A tyrosine on a short strand is the most distinctive residue of this site on Bm8489, a protein from nematodes of the family Onchocercidae. Leucines lie along the same stretch of chain, with an isoleucine-bearing loop and a small helix nearby.

The target sequence, possibly a single domain of the protein, was: MFEEAELSGVLLLTGRKLKEFPAHLAIKYEISDIISADLSDNRFVHLPLCICEMCSMETLRIRNTGLRSIPSAVQLLQSLTYLDLR

The starting design was a 91-residue minibinder: SPAFGLYSPEVRARMRQLMRDFAPERERVARQGGLAIAEITDADGRLVLRRVAVGPDFDENAPNLVVNRLRVEDEADGVPFTLTLTRYERQ

The binder's third strand, from Leu70 to Glu75, ran along target residues Leu80 to Arg86 and paired with them through backbone hydrogen bonds. Its second helix lay against the target from Arg68 to Gln75. All structures and changes in binding described here were predicted by computer, and none was measured at the bench. Each variant was made from, and compared with, the best design so far, called the working design.

## Position 89

The first swap was glutamate 89 to alanine, in the binder's fourth strand, where the glutamate only grazed target Gln78. The change was predicted to be tolerated. Alanine made no lasting contact, which suggests that the longer side chain had contributed little. The starting design remained the working design.

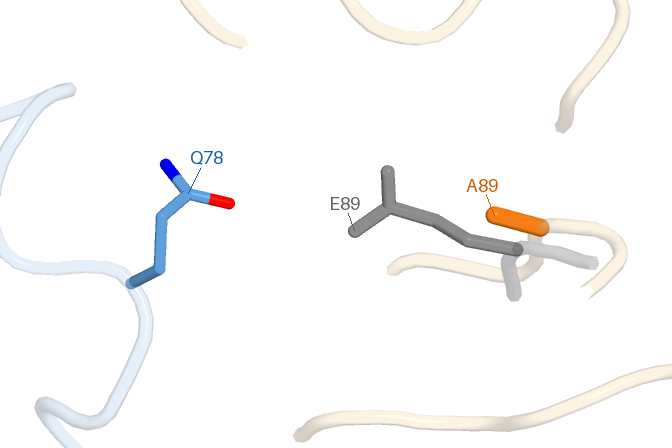
Glutamate 89 to alanine near target Gln78, with the old side chain in gray, the new one in orange and target residues in blue. Dashes in these pictures mark polar contacts in a single prediction; the description keeps to bonds found in a majority of the models.

## Positions 24, 72 and 87

This variant combined proline 24 to threonine, valine 72 to leucine and arginine 87 to isoleucine. Val72, in the pairing strand, rested on target Leu83 and Leu85, while Pro24 merely brushed target Gln75, and Arg87 target Gln78 and Leu80. Predicted affinity decreased sharply, and the variant was dropped. No reliable bound arrangement emerged. A larger residue at 72 may have crowded the paired strands, but the three swaps could not be judged separately.

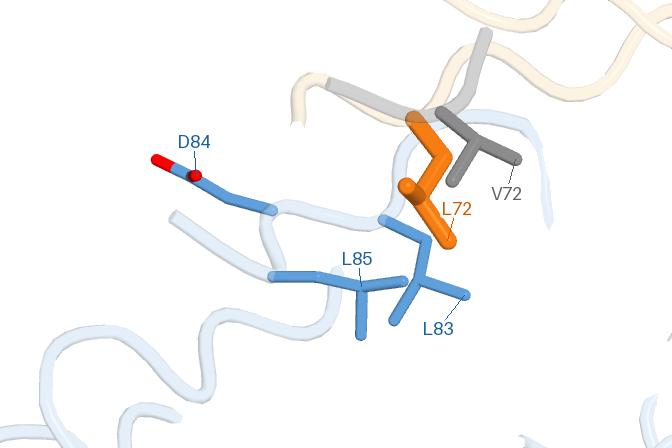
Valine 72 to leucine, overlaid on the working design's pose beside target Leu83, Asp84 and Leu85.

## Position 70

Next came leucine 70 to proline. The leucine sat at one end of the pairing strand, against target Leu80, Thr81 and Tyr82. The predicted effect was strongly negative, and leucine stayed. The binder could no longer be placed on the target with confidence. Proline lacks an amide hydrogen and restricts the backbone, so it probably distorted the strand as well as removing leucine's packing.

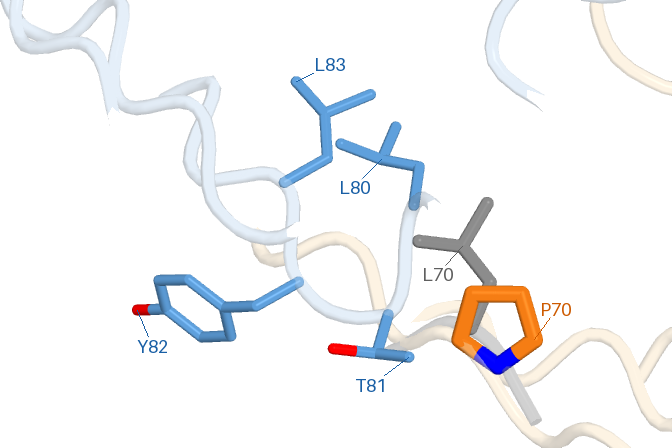
Leucine 70 to proline, overlaid on the working design's pose beside target Leu80, Thr81, Tyr82 and Leu83.

## Position 73

The swap of glutamate 73 to aspartate shortened a side chain that lay against target Tyr82 and Arg86, at a position whose backbone bonded to target Leu83 and Leu85. Predicted affinity was essentially unchanged, so the glutamate was retained. Aspartate preserved these contacts and added a hydrogen bond to Tyr82. Either acid apparently suited a place near the positively charged arginine.

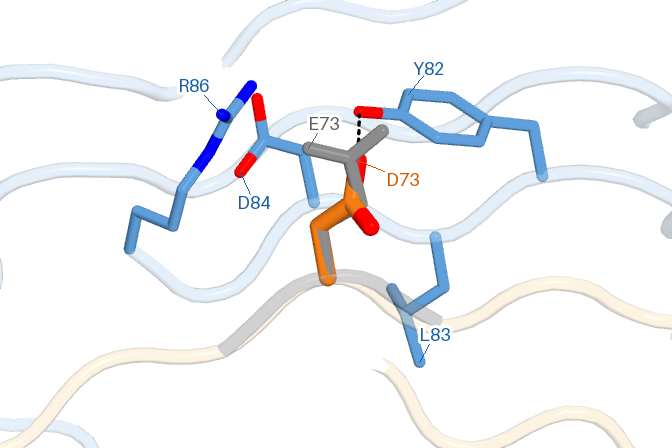
Glutamate 73 to aspartate among target Tyr82, Leu83, Asp84 and Arg86.

## Position 48

In the binder's second strand, the swap was valine 48 to isoleucine, at a residue with no persistent contact to the target. It was predicted to be advantageous, and this variant became the working design. Isoleucine did not engage the target either, so the contacts do not explain the gain. The extra methyl group may have improved packing within the binder.

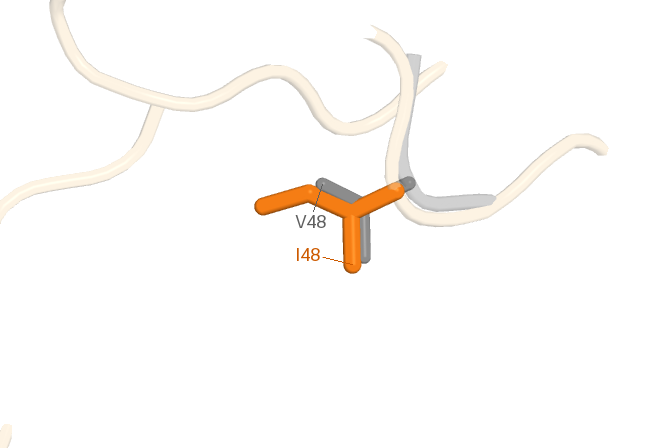
Valine 48 to isoleucine, with no target residue close enough to be drawn.

## Position 71

The following variant changed arginine 71 to phenylalanine. The arginine's side chain leaned on target Tyr82, and its backbone paired with target Thr81 and Leu83. Predicted affinity decreased, and arginine was kept. The backbone bonds survived, but the ring did not take over the contact with Tyr82. A wholly nonpolar group may have been poorly suited to this position.

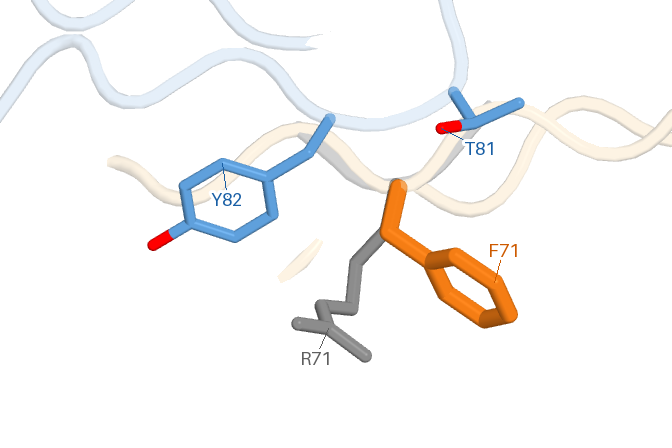
Arginine 71 to phenylalanine beside target Thr81 and Tyr82.

## Positions 14, 24 and 73

Three swaps came together: arginine 14 to valine, proline 24 to valine and glutamate 73 to alanine. In the working design, Arg14 lightly touched target Leu67 and Leu85, Pro24 skimmed target Gln75, and Glu73 lay against target Tyr82, Asp84 and Arg86. The combination was predicted to be severely damaging and was discarded.

Neither valine held a contact, while Ala73 kept its neighbors and the strand pairing. Binder Leu18 and Val72 gained contact with target Ile70, but binder Asp21, Glu25 and Asp74 parted from target Ser69, Gln75 and Leu85, respectively. Losing the charge at 73 or shifting the helix could have contributed, though no single swap could be blamed.

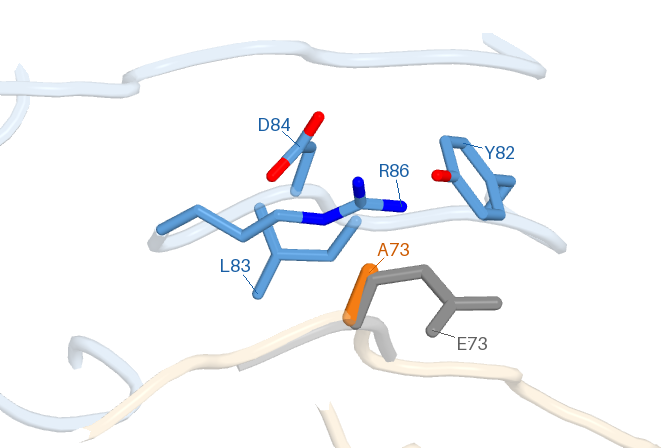
Glutamate 73 to alanine among target Tyr82, Leu83, Asp84 and Arg86.

## Positions 26, 52 and 54

This variant joined arginine 26 to glutamine, in the second helix, with valine 52 to glutamate and valine 54 to alanine, in the second strand. None of the old residues was in steady contact with the target. The predicted effect was positive, and all three swaps entered the working design.

The new residues also stayed clear of the target, but binder Arg28 gained a hydrogen bond to target Gln78. A small adjustment of the helix against the binder's own sheet was one possible cause, with the share of each swap unknown.

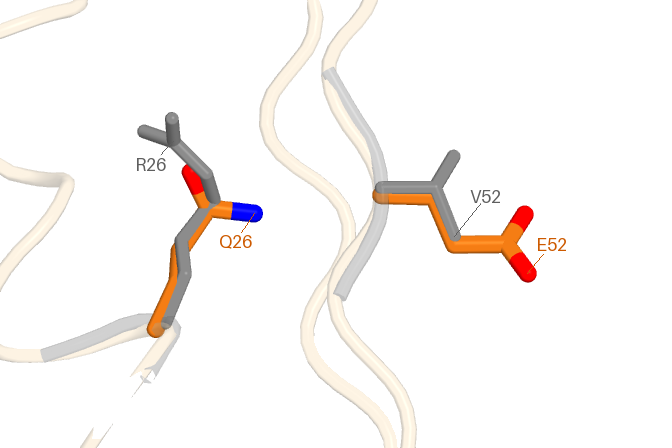
Arginine 26 to glutamine and valine 52 to glutamate, with no target residue near enough to appear.

## Positions 21, 69 and 74

The swaps here were aspartate 21 to glutamate, arginine 69 to threonine and aspartate 74 to glutamate. Asp21 rested on target Ser69 and Ile70 and hydrogen-bonded to the Ile70 backbone. Arg69 just reached target Leu80 and Thr81, and Asp74 lay on target Leu85. Together they lowered predicted affinity and were not adopted.

Glu21 and Thr69 kept their predecessors' contacts, whereas Glu74 only brushed Leu85 and Arg86. Binder Gln17 gained a bond to the backbone of target Arg68, and binder Phe22 met Ile70. Looser packing at 74 was a plausible cost, but it was not tested alone.

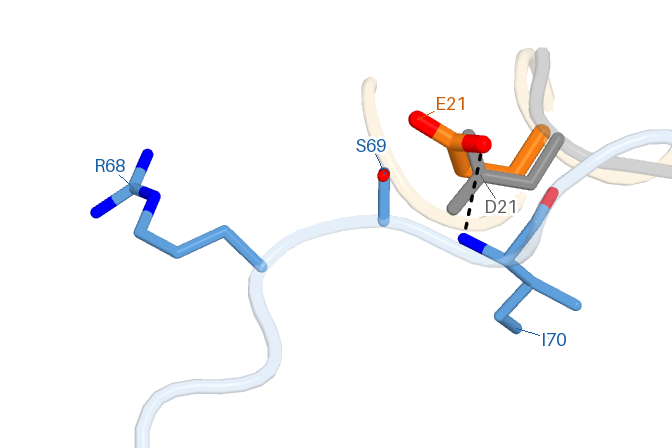
Aspartate 21 to glutamate beside target Arg68, Ser69 and Ile70.

## Position 18

On the second helix, leucine 18 to tyrosine enlarged a residue that scarcely reached target Leu85. The predicted effect was large and negative, so Leu18 remained.

Tyrosine pressed against target Ile70 and Leu85, and binder Phe22 met target Ile70 and Val74. However, binder Asp21 lost target Ser69, binder Glu75 lost target Arg86, and binder Arg14 came close to the like charge of target Arg68. The ring probably made its contacts by displacing the helix, at a greater cost than they repaid.

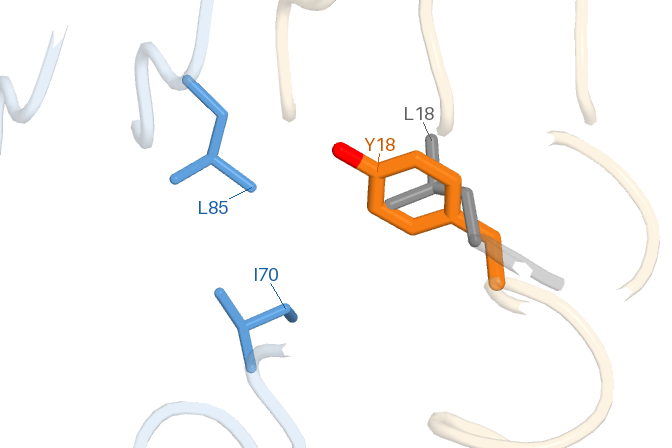
Leucine 18 to tyrosine beside target Ile70 and Leu85.

## Position 21

The swap of aspartate 21 to isoleucine replaced the acid that touched target Ser69 and bonded to the backbone of target Ile70. It was predicted to be damaging and was set aside. Isoleucine packed against target Ile70 and Ser72, while binder Arg14 and Leu18 reached Ile70 and binder Pro24 settled on target Gln75. The hydrogen bond was gone, however, and the added packing apparently could not compensate for it.

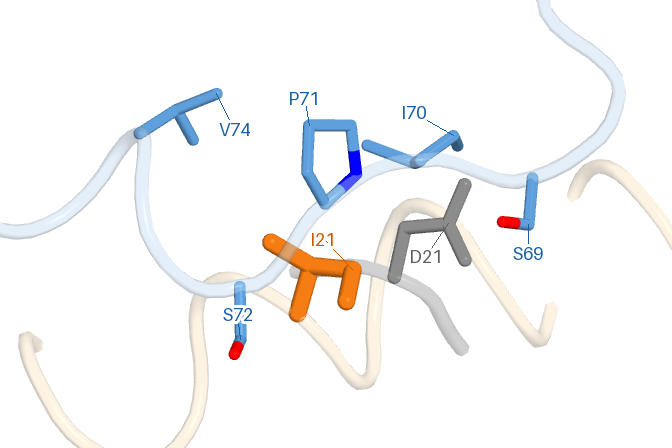
Aspartate 21 to isoleucine near target Ser69, Ile70, Pro71, Ser72 and Val74.

## Position 71 again

With arginine 71 to tyrosine, another ring replaced the side chain that leaned on target Tyr82. The predicted effect was neutral, and the working design kept arginine.

Like phenylalanine, tyrosine maintained the backbone pairing and lost the Tyr82 contact, so that loss alone could not explain the earlier decrease. A polar tip, shared by arginine and tyrosine, may have mattered, although the two rings were tested in different working designs.

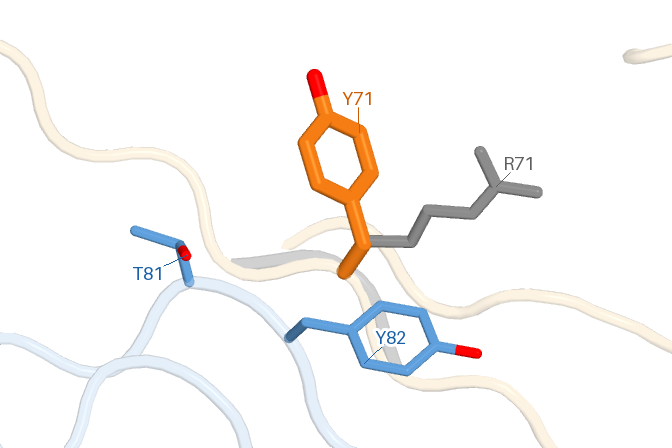
Arginine 71 to tyrosine beside target Thr81 and Tyr82.

## Position 73 again

The swap of glutamate 73 to asparagine put an amide where the acid had met target Tyr82, Asp84 and Arg86. Predicted affinity fell, and Glu73 stayed.

Asparagine kept those contacts and, like aspartate, hydrogen-bonded to Tyr82, while binder Arg71 lost its packing on that ring. Since the similarly sized aspartate had been tolerated, the likeliest reason was the missing negative charge near Arg86.

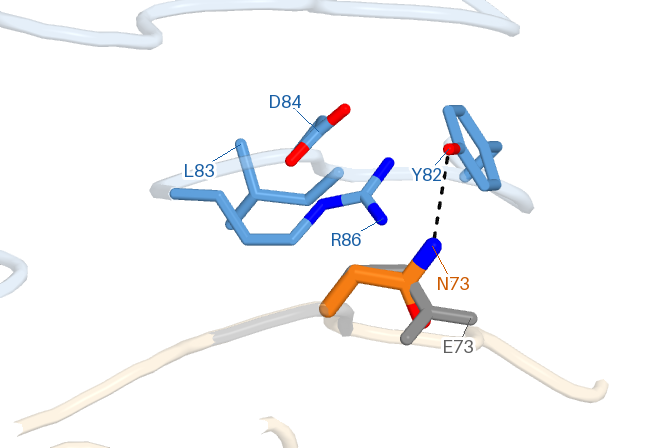
Glutamate 73 to asparagine among target Tyr82, Leu83, Asp84 and Arg86.

## Position 70 again

The next variant carried leucine 70 to phenylalanine, at the contact with target Leu80, Thr81 and Tyr82. It was predicted to be highly damaging and was not taken forward.

The ring additionally reached target Leu83, and binder Phe22 met target Ile70. But binder Arg14 moved against the positive charge of target Arg68, and binder Asp21 and Arg28 lost target Ser69 and Gln78, respectively. The extra bulk seemed to unsettle the helix.

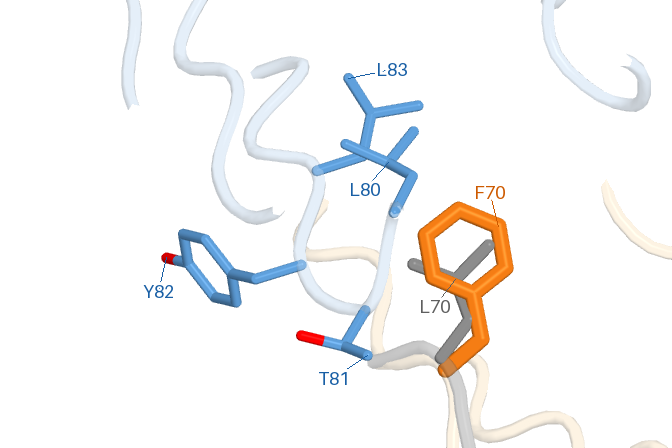
Leucine 70 to phenylalanine against target Leu80, Thr81, Tyr82 and Leu83.

## Another swap at position 70

The swap of leucine 70 to tyrosine brought a hydroxyl-bearing ring to the same patch of target Leu80, Thr81 and Tyr82. Predicted affinity dropped steeply, leaving leucine in place.

Tyrosine also reached target Leu83, and the bond from binder Arg28 to target Gln78 again disappeared. Binder Glu73 left target Asp84 and gained a hydrogen bond to Tyr82 and a salt bridge with target Arg86, without rescuing the variant. Both rings were probably too large for a space that fitted leucine.

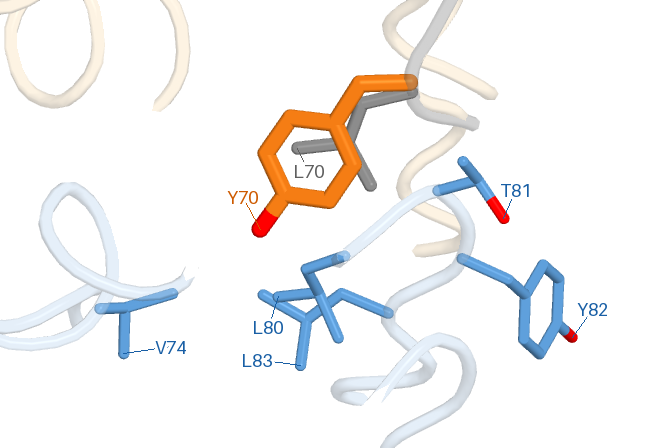
Leucine 70 to tyrosine near target Val74, Leu80, Thr81, Tyr82 and Leu83.

## Position 69

One residue earlier in the strand, arginine 69 to methionine replaced a side chain in glancing contact with target Leu80 and Thr81. The swap was predicted to be tolerated, and the working design was unchanged. Methionine made the same faint contacts, suggesting that this peripheral position did not need a charge.

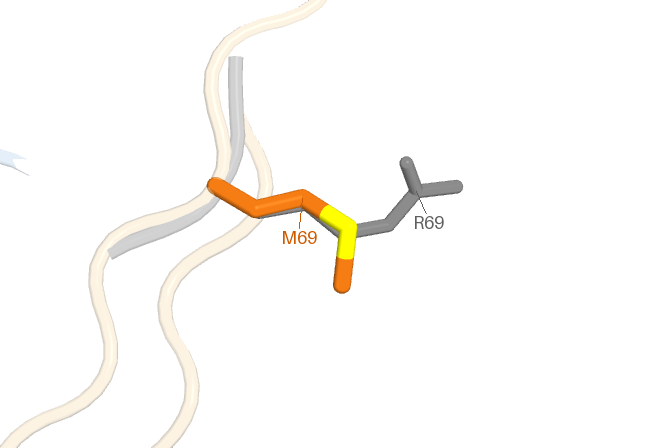
Arginine 69 to methionine, with no target residue within drawing range.

## Position 25

In the second helix, glutamate 25 to methionine changed a residue that lay against target Gln75. Predicted affinity increased, and the variant became the working design.

Methionine packed against both Gln75 and target Val74, and binder Arg28 moved its hydrogen bond from target Gln78 to Gln75. An uncharged, flexible side chain probably suited this partly hydrophobic surface better than a carboxylate, which is costly to shield from water.

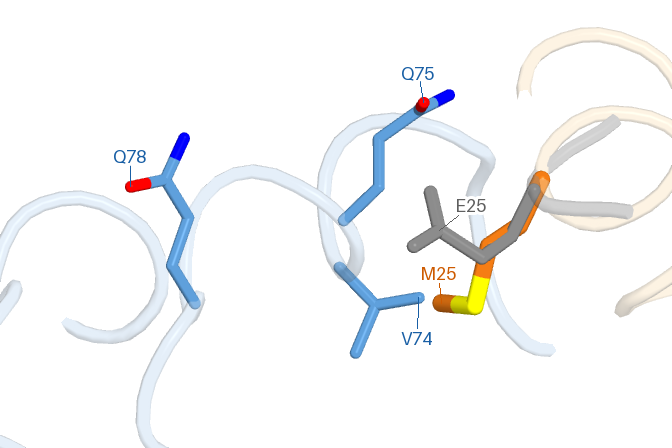
Glutamate 25 to methionine near target Val74, Gln75 and Gln78.

## Position 25 again

The swap of methionine 25 to glutamine placed a polar side chain where methionine had covered target Val74 and Gln75. Predicted affinity hardly moved, and Met25 was retained.

Glutamine packed only against Gln75, and binder Arg14 lost a hydrogen bond to the backbone of target Arg68. Because glutamine performed about as well without packing on Val74, the earlier gain may have come mainly from removing the negative charge.

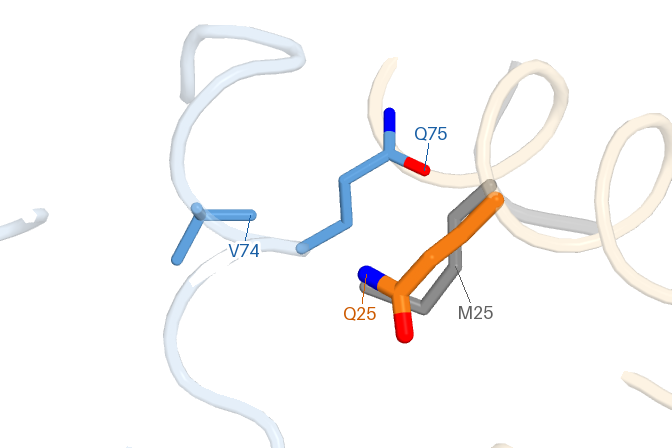
Methionine 25 to glutamine beside target Val74 and Gln75.

## The resulting design

The best design overall carried glutamate 25 to methionine, arginine 26 to glutamine, valine 48 to isoleucine, valine 52 to glutamate and valine 54 to alanine. Its interface was modelled with confidence, and its predicted affinity was far higher than at the start, although Met25 was the only new residue in steady contact with the target.

Its sequence was: SPAFGLYSPEVRARMRQLMRDFAPMQERVARQGGLAIAEITDADGRLILRREAAGPDFDENAPNLVVNRLRVEDEADGVPFTLTLTRYERQ

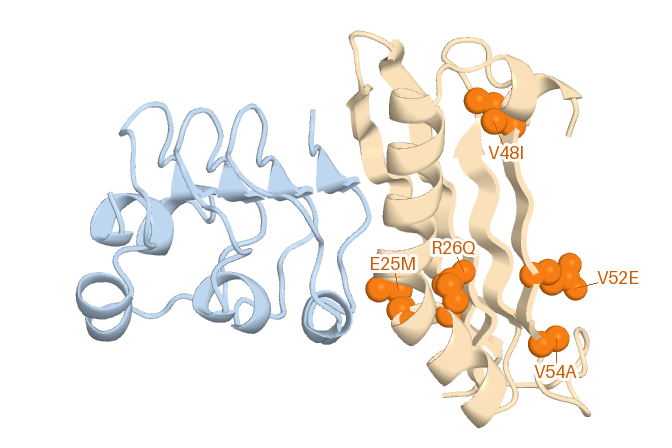
The final complex, with the target in pale blue, the binder in pale orange and the side chains that differ from the start as orange spheres.

## What the target wants

The predictions favored a binder strand whose backbone paired, at positions 71 and 73, with target Thr81, Leu83 and Leu85. Along that strand they favored leucine at 70, arginine or tyrosine at 71, and an acid at 73 near target Arg86. Binder Val72 and Asp74 packed on the target's leucines and were changed only in combinations, so keeping them was the cautious choice.

On the binder's helix, the predictions favored a hydrogen-bond acceptor such as aspartate at 21, facing the backbone of target Ile70, and an uncharged methionine or glutamine at 25, facing target Gln75. Binder Phe22 covered target Ile70 and Val74, with binder Arg14 and Arg28 adding hydrogen bonds on either side. Positions 69 and 89 appeared permissive, and swaps away from the interface could improve the prediction.

The predictions disfavored proline or an aromatic ring at binder position 70, tyrosine at 18, isoleucine at 21, phenylalanine at 71 and loss of the charge at 73. At this site, larger side chains that added contacts often disturbed the existing fit and lowered predicted affinity.